How do you get a small protein to hold on to a surface that is part greasy and part charged? That is the problem posed by this site on an HTH LuxR-type domain-containing protein from Aureimonas, where methionine, leucine and isoleucine side chains lie among arginines. All structures and binding outcomes here are computed, and none has been measured.

The target: MDAAPNDEQRVAFTRRKVEHRKTFETFQIDEGFARKLRAFGDRYQLTMAELRLVIVLQEGRGLKAAARRIGVGYETVRTQVKSVFIKTGTKRQADVVTLLASFSES

The starting design, a 69-residue helical minibinder: QNELSDPAYEIIARLAMALAISEFGVSEEEAFELFEELDQETLLRMMEGDLTVEEFIERAEEIRRRRAA

Each step edits the binder and is compared with the working design, the best one so far.

Step 1. What does L51->R do? The binder's L51 sits in a loop and shares a backbone hydrogen bond with target M48.

Prediction: The variant underperforms in silico and is dropped. That bond survives, but binder M46 loses touch with target M48, and binder M47 loses its hydrogen bond to target R52. The leucine may help hold this stretch in shape.

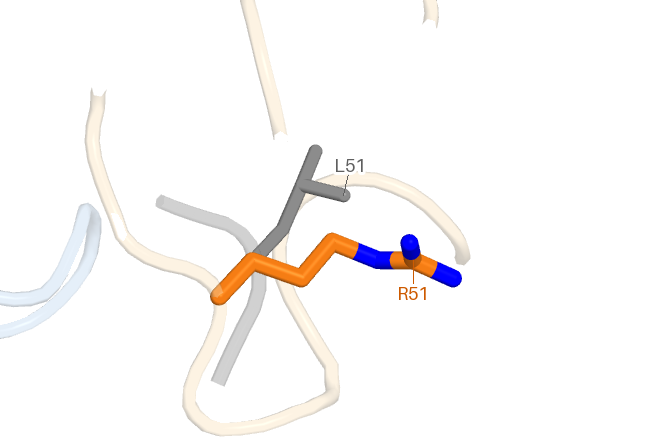
L51->R, with no target residue near enough to draw; close-ups show old side chains in gray, new ones in orange and target residues in blue. Only one of the repeated predictions is pictured each time, with dashes for its possible hydrogen bonds; only those that persist from model to model count as bonds in the text.

Step 2. How do I11->D, G49->D and F56->A fare together? In helix 1, I11 rests against target R52. The loop residue G49 grazes target T47, and F56 in helix 4 meets target M48.

Prediction: This design is far inferior by the score, with no reliable placement on the target. Losing two hydrophobic contacts is a plausible cause, though the edits cannot be separated.

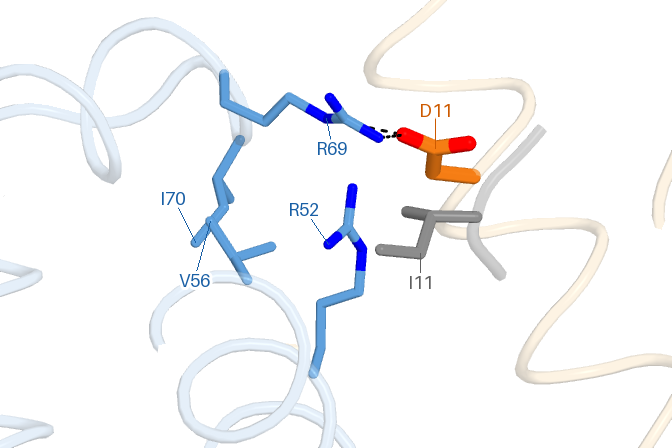
I11->D beside target R52, V56, R69 and I70.

Step 3. What about three aromatics, E10->Y, I21->Y and M46->F? E10 and I21 in helix 1 touch target T23 and E31 respectively, while M46 in helix 3 touches target M48.

Prediction: A much weaker binder is expected. The rings keep those contacts and Y10 adds target H20, but binder A8 loses its backbone bond to target I70, and binder I12 leaves target M48. The added bulk may unseat helix 1.

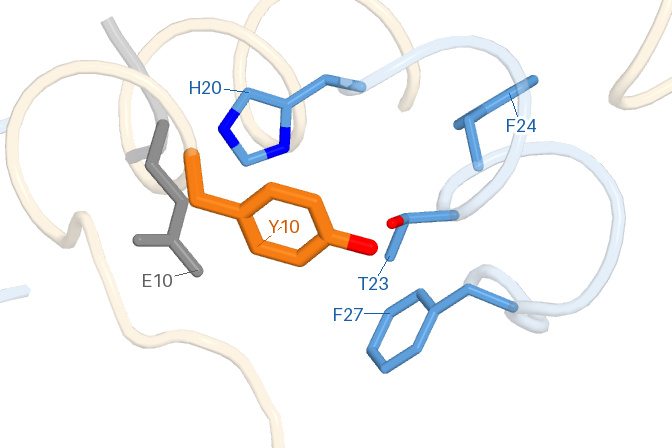
E10->Y with target H20, T23, F24 and F27.

Step 4. What happens with L15->K alone? This helix 1 leucine nestles against target M48, L51 and R52.

Prediction: It underperforms badly in silico, and no dependable complex emerges. Lysine would probably bury a charge among hydrophobic side chains, right beside a positive arginine.

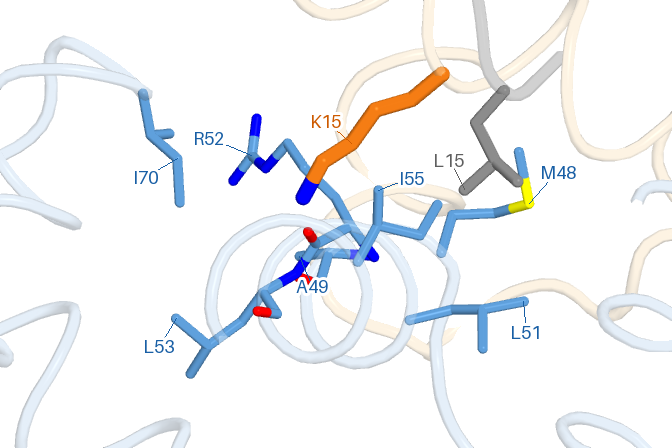
L15->K laid onto the earlier design's pose, with target M48, L51, R52 and I55.

Step 5. And if L15->K comes with A8->V and E33->Y? Besides the leucine's contacts, this involves A8 in helix 1, which touches target I70 and bonds to its backbone. E33 in helix 2 has no lasting partner on the target.

Prediction: By the score, the trio is greatly inferior, and its position is uncertain. L15->K was enough to do this alone, so we learn little about the other edits.

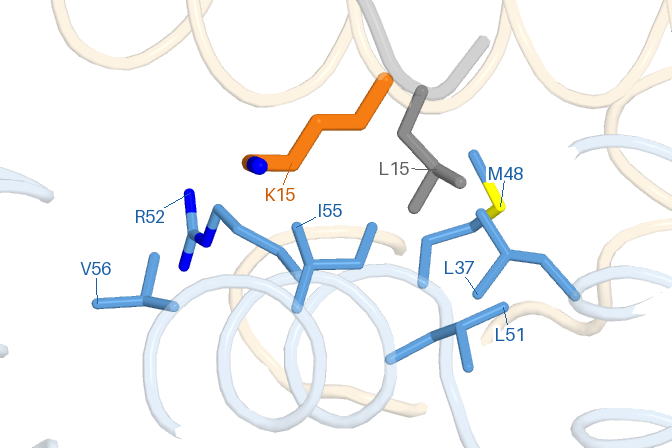
L15->K superimposed on the earlier design's pose, near target L37, M48, L51 and R52.

Step 6. How does I11->Q fare? The isoleucine lies against target R52.

Prediction: It outperforms the working design by a wide margin in silico and replaces it. Glutamine keeps the R52 contact and adds a hydrogen bond to the backbone of target R69. Binder A8, G49 and V53 gain hydrogen bonds to target R52, T47 and L46 respectively, while binder M47 loses its bond to R52. Glutamine probably has the reach and the hydrogen-bond donor this spot needs, both of which the aspartate of step 2 lacks.

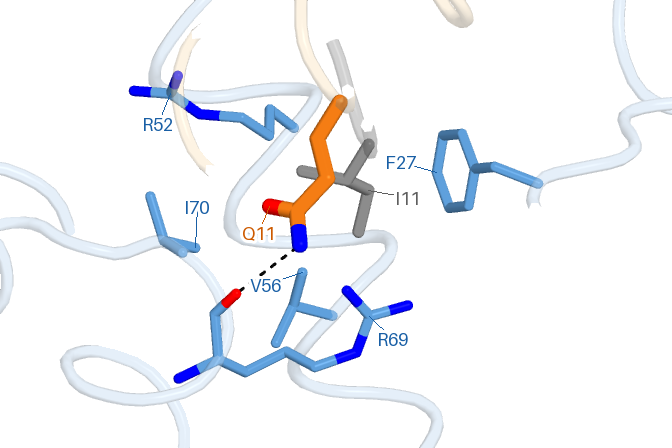
I11->Q among target F27, R52, R69 and I70.

Step 7. What comes of E10->M, L15->E and L19->F, all in helix 1? E10 touches target T23, L15 now sits among target I29, M48, L51, R52 and I55, and L19 meets target R38 and M48.

Prediction: Binding is expected to be far weaker, with no trustworthy arrangement of the pair. The blame cannot be divided, but the result fits a pocket that disfavors either charge at position 15.

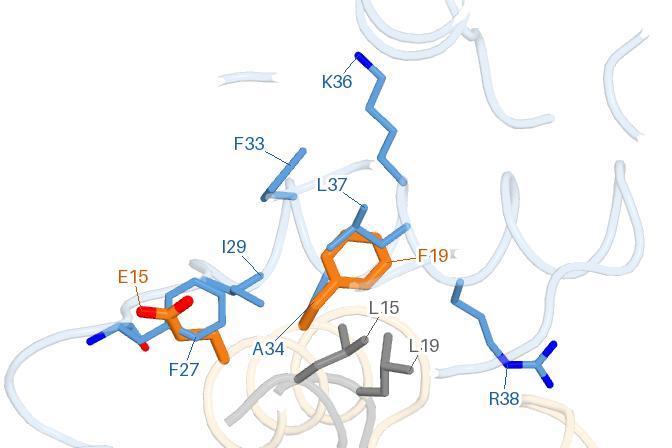
L15->E and L19->F laid onto the earlier design's pose, with target I29, A34, L37 and R38.

Step 8. Where do E10->F, E36->P and T52->D lead? E10 contacts target T23, E36 in helix 2 has no consistent partner, and the loop residue T52 brushes target L46, T47 and M48.

Prediction: The set is far inferior by the score and cannot be placed with confidence. Proline may disrupt helix 2, although any of the edits could be responsible.

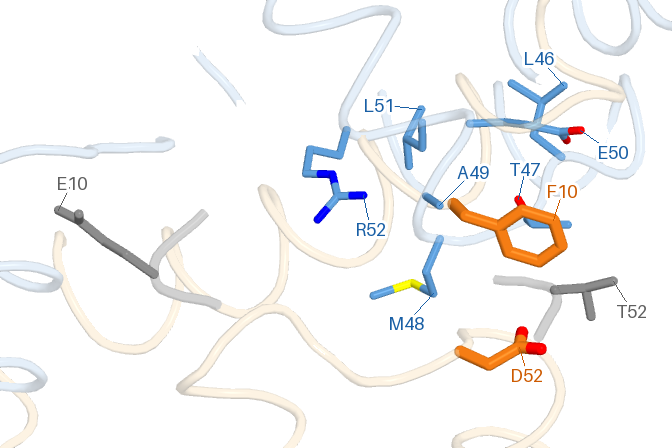
E10->F and T52->D overlaid on the earlier design's pose, with target L46, T47 and M48.

Step 9. What is the effect of S22->Y, M46->A and R59->K? S22 in helix 1 only skims target E31, A34 and R35. M46 touches target M48, and R59 in helix 4 makes no regular contact.

Prediction: This variant is expected to be a stronger binder, and all three edits enter the working design. Y22 lies against target R35 and R38, A46 still reaches M48, and K59 stays unengaged. Binder Q11 adds target I70, and binder M47 regains its bond to target R52, though G49 loses its bond to target T47. Aromatic rings pair well with arginine, which could explain the gain, but the tyrosine is never tested alone.

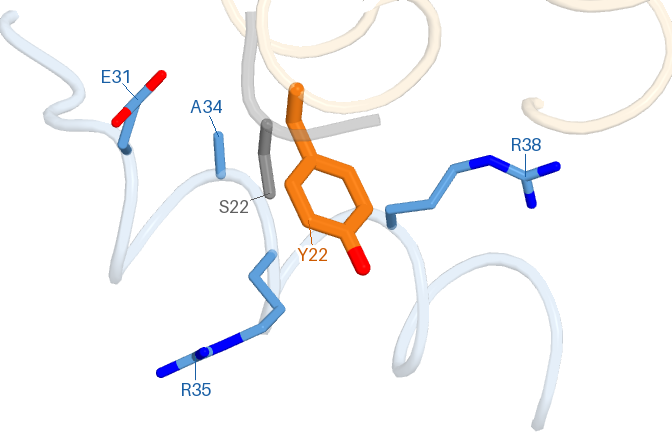
S22->Y with target E31, A34, R35 and R38.

Step 10. How about S5->Y, Y9->H and D50->S? S5, just before helix 1, hydrogen-bonds to the backbone of target I70 and G71. Y9 in helix 1 leans on target T14, and the loop residue D50 grazes target T47.

Prediction: The design underperforms heavily in silico and sits differently. Y5 only brushes target R16, H9 finds no stable partner, and S50 stays marginal. Binder A8 also loses target I70, suggesting that this end of the helix has lost its anchor.

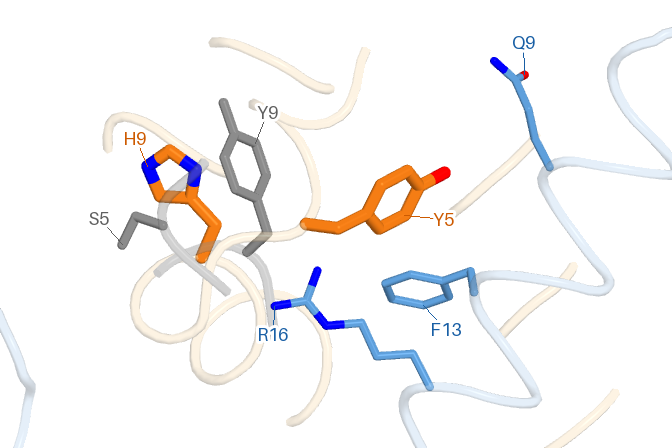
S5->Y and Y9->H, with the old binder laid onto the new pose, near target Q9, F13 and R16.

Step 11. What do A8->S, L44->Q and D50->E bring? A8 touches target I70, and its backbone bonds to both I70 and R52. L44 in helix 3 has no persistent target contact, and D50 skims target T47.

Prediction: The result is inferior by the score. S8 adds a side-chain bond to target R52 but gives up I70, while Q44 and E50 contribute little. The binder moves, and its Y22 leaves target R35 and R38. The new bonding apparently does not repay those losses.

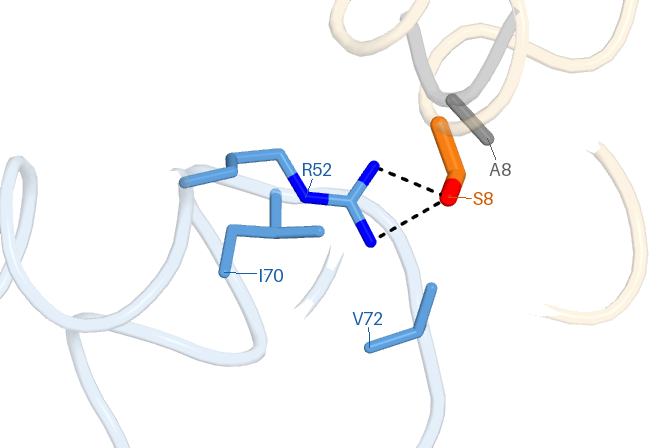
A8->S next to target R52, I70 and V72.

Step 12. What does Q40->K change? This helix 3 glutamine has no lasting contact with the target.

Prediction: A far weaker binder is expected. The lysine finds no partner either, yet binder A8, L19 and Y22 lose target I70, L37 and R35 respectively. The local contacts do not explain why.

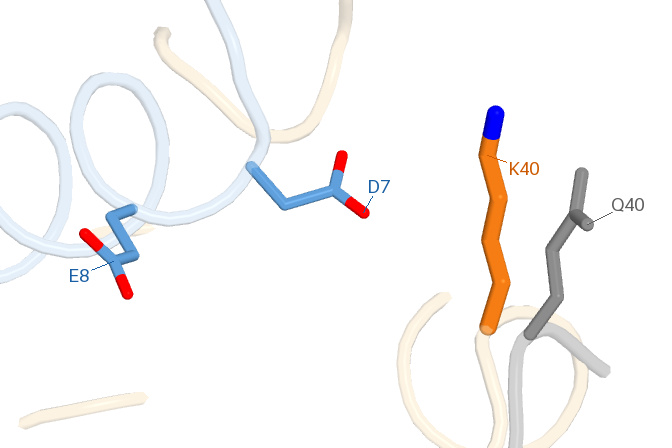
Q40->K with target D7 and E8.

Step 13. What follows from G49->N? The loop glycine makes only glancing contact with target T47.

Prediction: In silico, it underperforms by a lot. Asparagine bonds to target T47 and touches A49 and E50, but the binder is displaced, with Q11 leaving target F27 and Y22 leaving target R35 and R38. The loop may need glycine's small size or flexibility, which would also fit step 2.

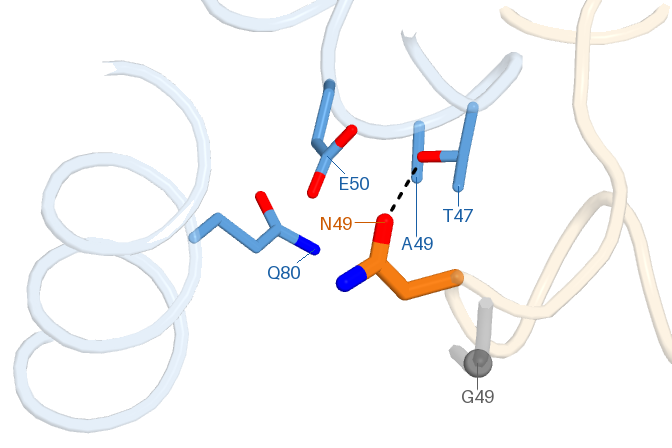
G49->N beside target T47, A49 and E50.

Step 14. How does L15->K behave in the current working design? Here the leucine is surrounded by target I29, M48, L51 and R52.

Prediction: It is again far inferior by the score, with no credible binding arrangement. The gains elsewhere do not appear to offset a charge in this pocket.

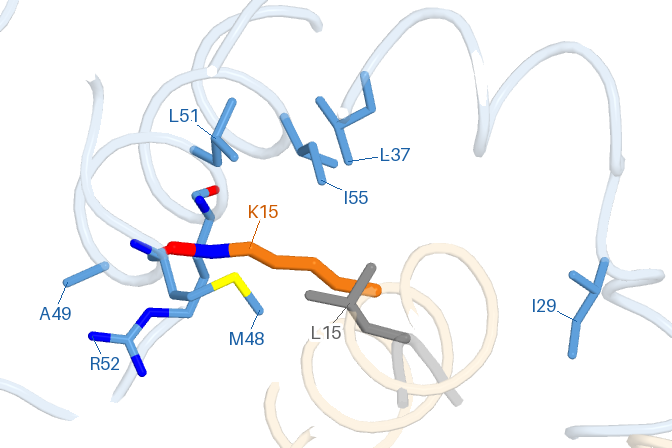
L15->K among target I29, M48, L51, R52 and I55.

Step 15. What about L51->E? The binder's loop leucine still has its backbone bond to target M48.

Prediction: Much weaker binding is expected, and the complex is poorly defined. Both charges have now done worse here, hinting that the side chain supports the loop even though the backbone makes the bond.

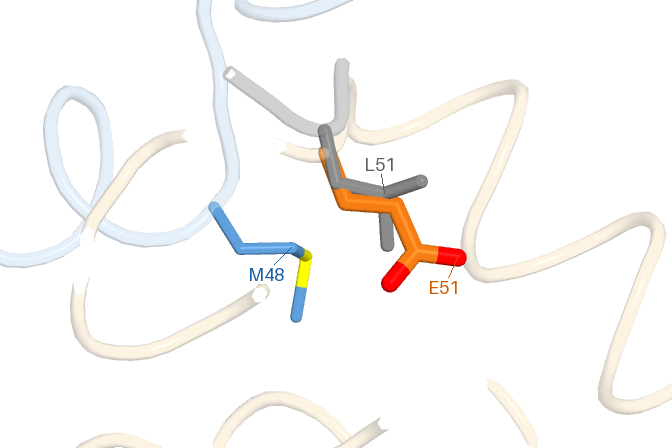
L51->E near target M48.

Step 16. How do P7->N, A18->S and L51->V combine? In helix 1, P7 brushes target R69 and I70, and A18 rests on target I29. L51 bonds to target M48.

Prediction: The combination strongly underperforms in silico. V51 keeps the bond, but N7 and S18 touch the target only lightly. The binder settles differently, with L19 off target L37 and Y22 off target R35 and R38. Serine may suit I29 poorly, or valine may be a poor stand-in for leucine.

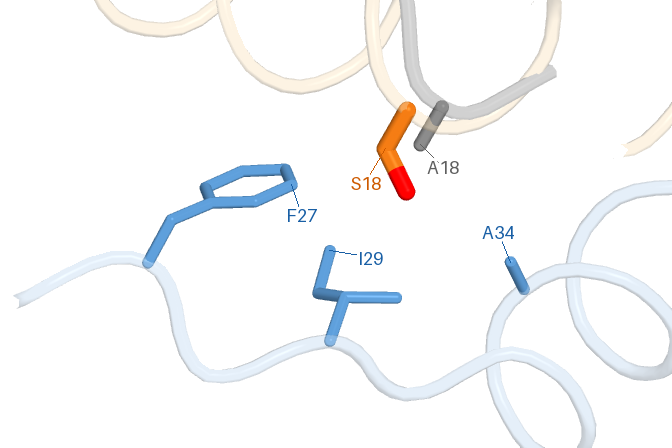
A18->S with target F27, I29 and A34.

Step 17. What does E36->L do? This helix 2 glutamate now just grazes target R15.

Prediction: The two designs are about level by the score, so the working design stays. Leucine makes no sustained contact, suggesting that this side chain matters little to the interface.

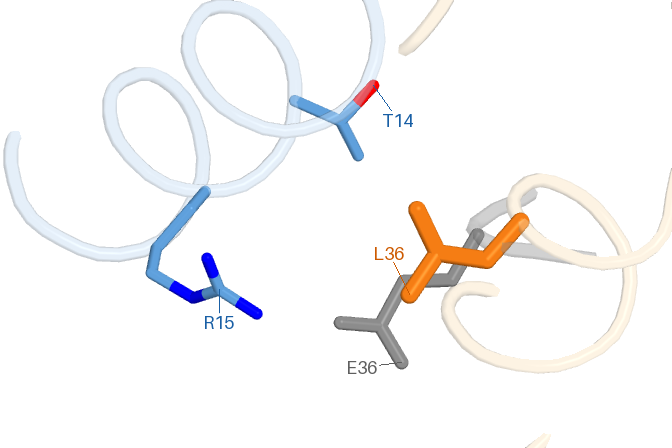
E36->L near target T14 and R15.

The best design overall comes from step 9 and carries I11->Q, S22->Y, M46->A and R59->K. It is expected to be a far stronger binder than the start, and its interface is modelled with confidence.

Its sequence: QNELSDPAYEQIARLAMALAIYEFGVSEEEAFELFEELDQETLLRAMEGDLTVEEFIEKAEEIRRRRAA

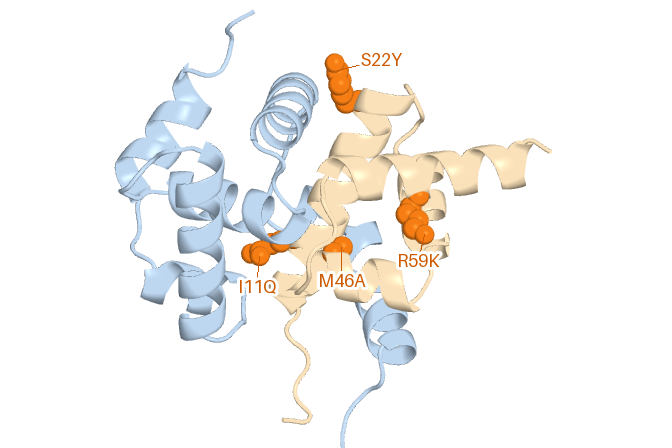
The final complex, with the target in pale blue, the binder in pale orange and side chains that differ from the start as orange spheres.

So what does this target want? The predictions favor a helix with a hydrophobic center, where binder I12, L15, A18 and L19 cover the patch around target I29, L37, M48 and L51. Beside it they favor a neutral hydrogen-bond donor, Q11, reaching the backbone of target R69. On less direct evidence, they favor small residues, S5 and A8, against target I70, and an aromatic Y22 against target R35 and R38, with binder E23 forming a salt bridge to R38.

The binder's loop and helix 4 supply a second grip, through backbone bonds from L51 and V53 to target M48 and L46, and through F56 resting on M48. Here the predictions favor keeping G49 and L51. They argue against charge at binder positions 15 and 51, and against adding a local contact at the cost of moving the binder off the ones it already has.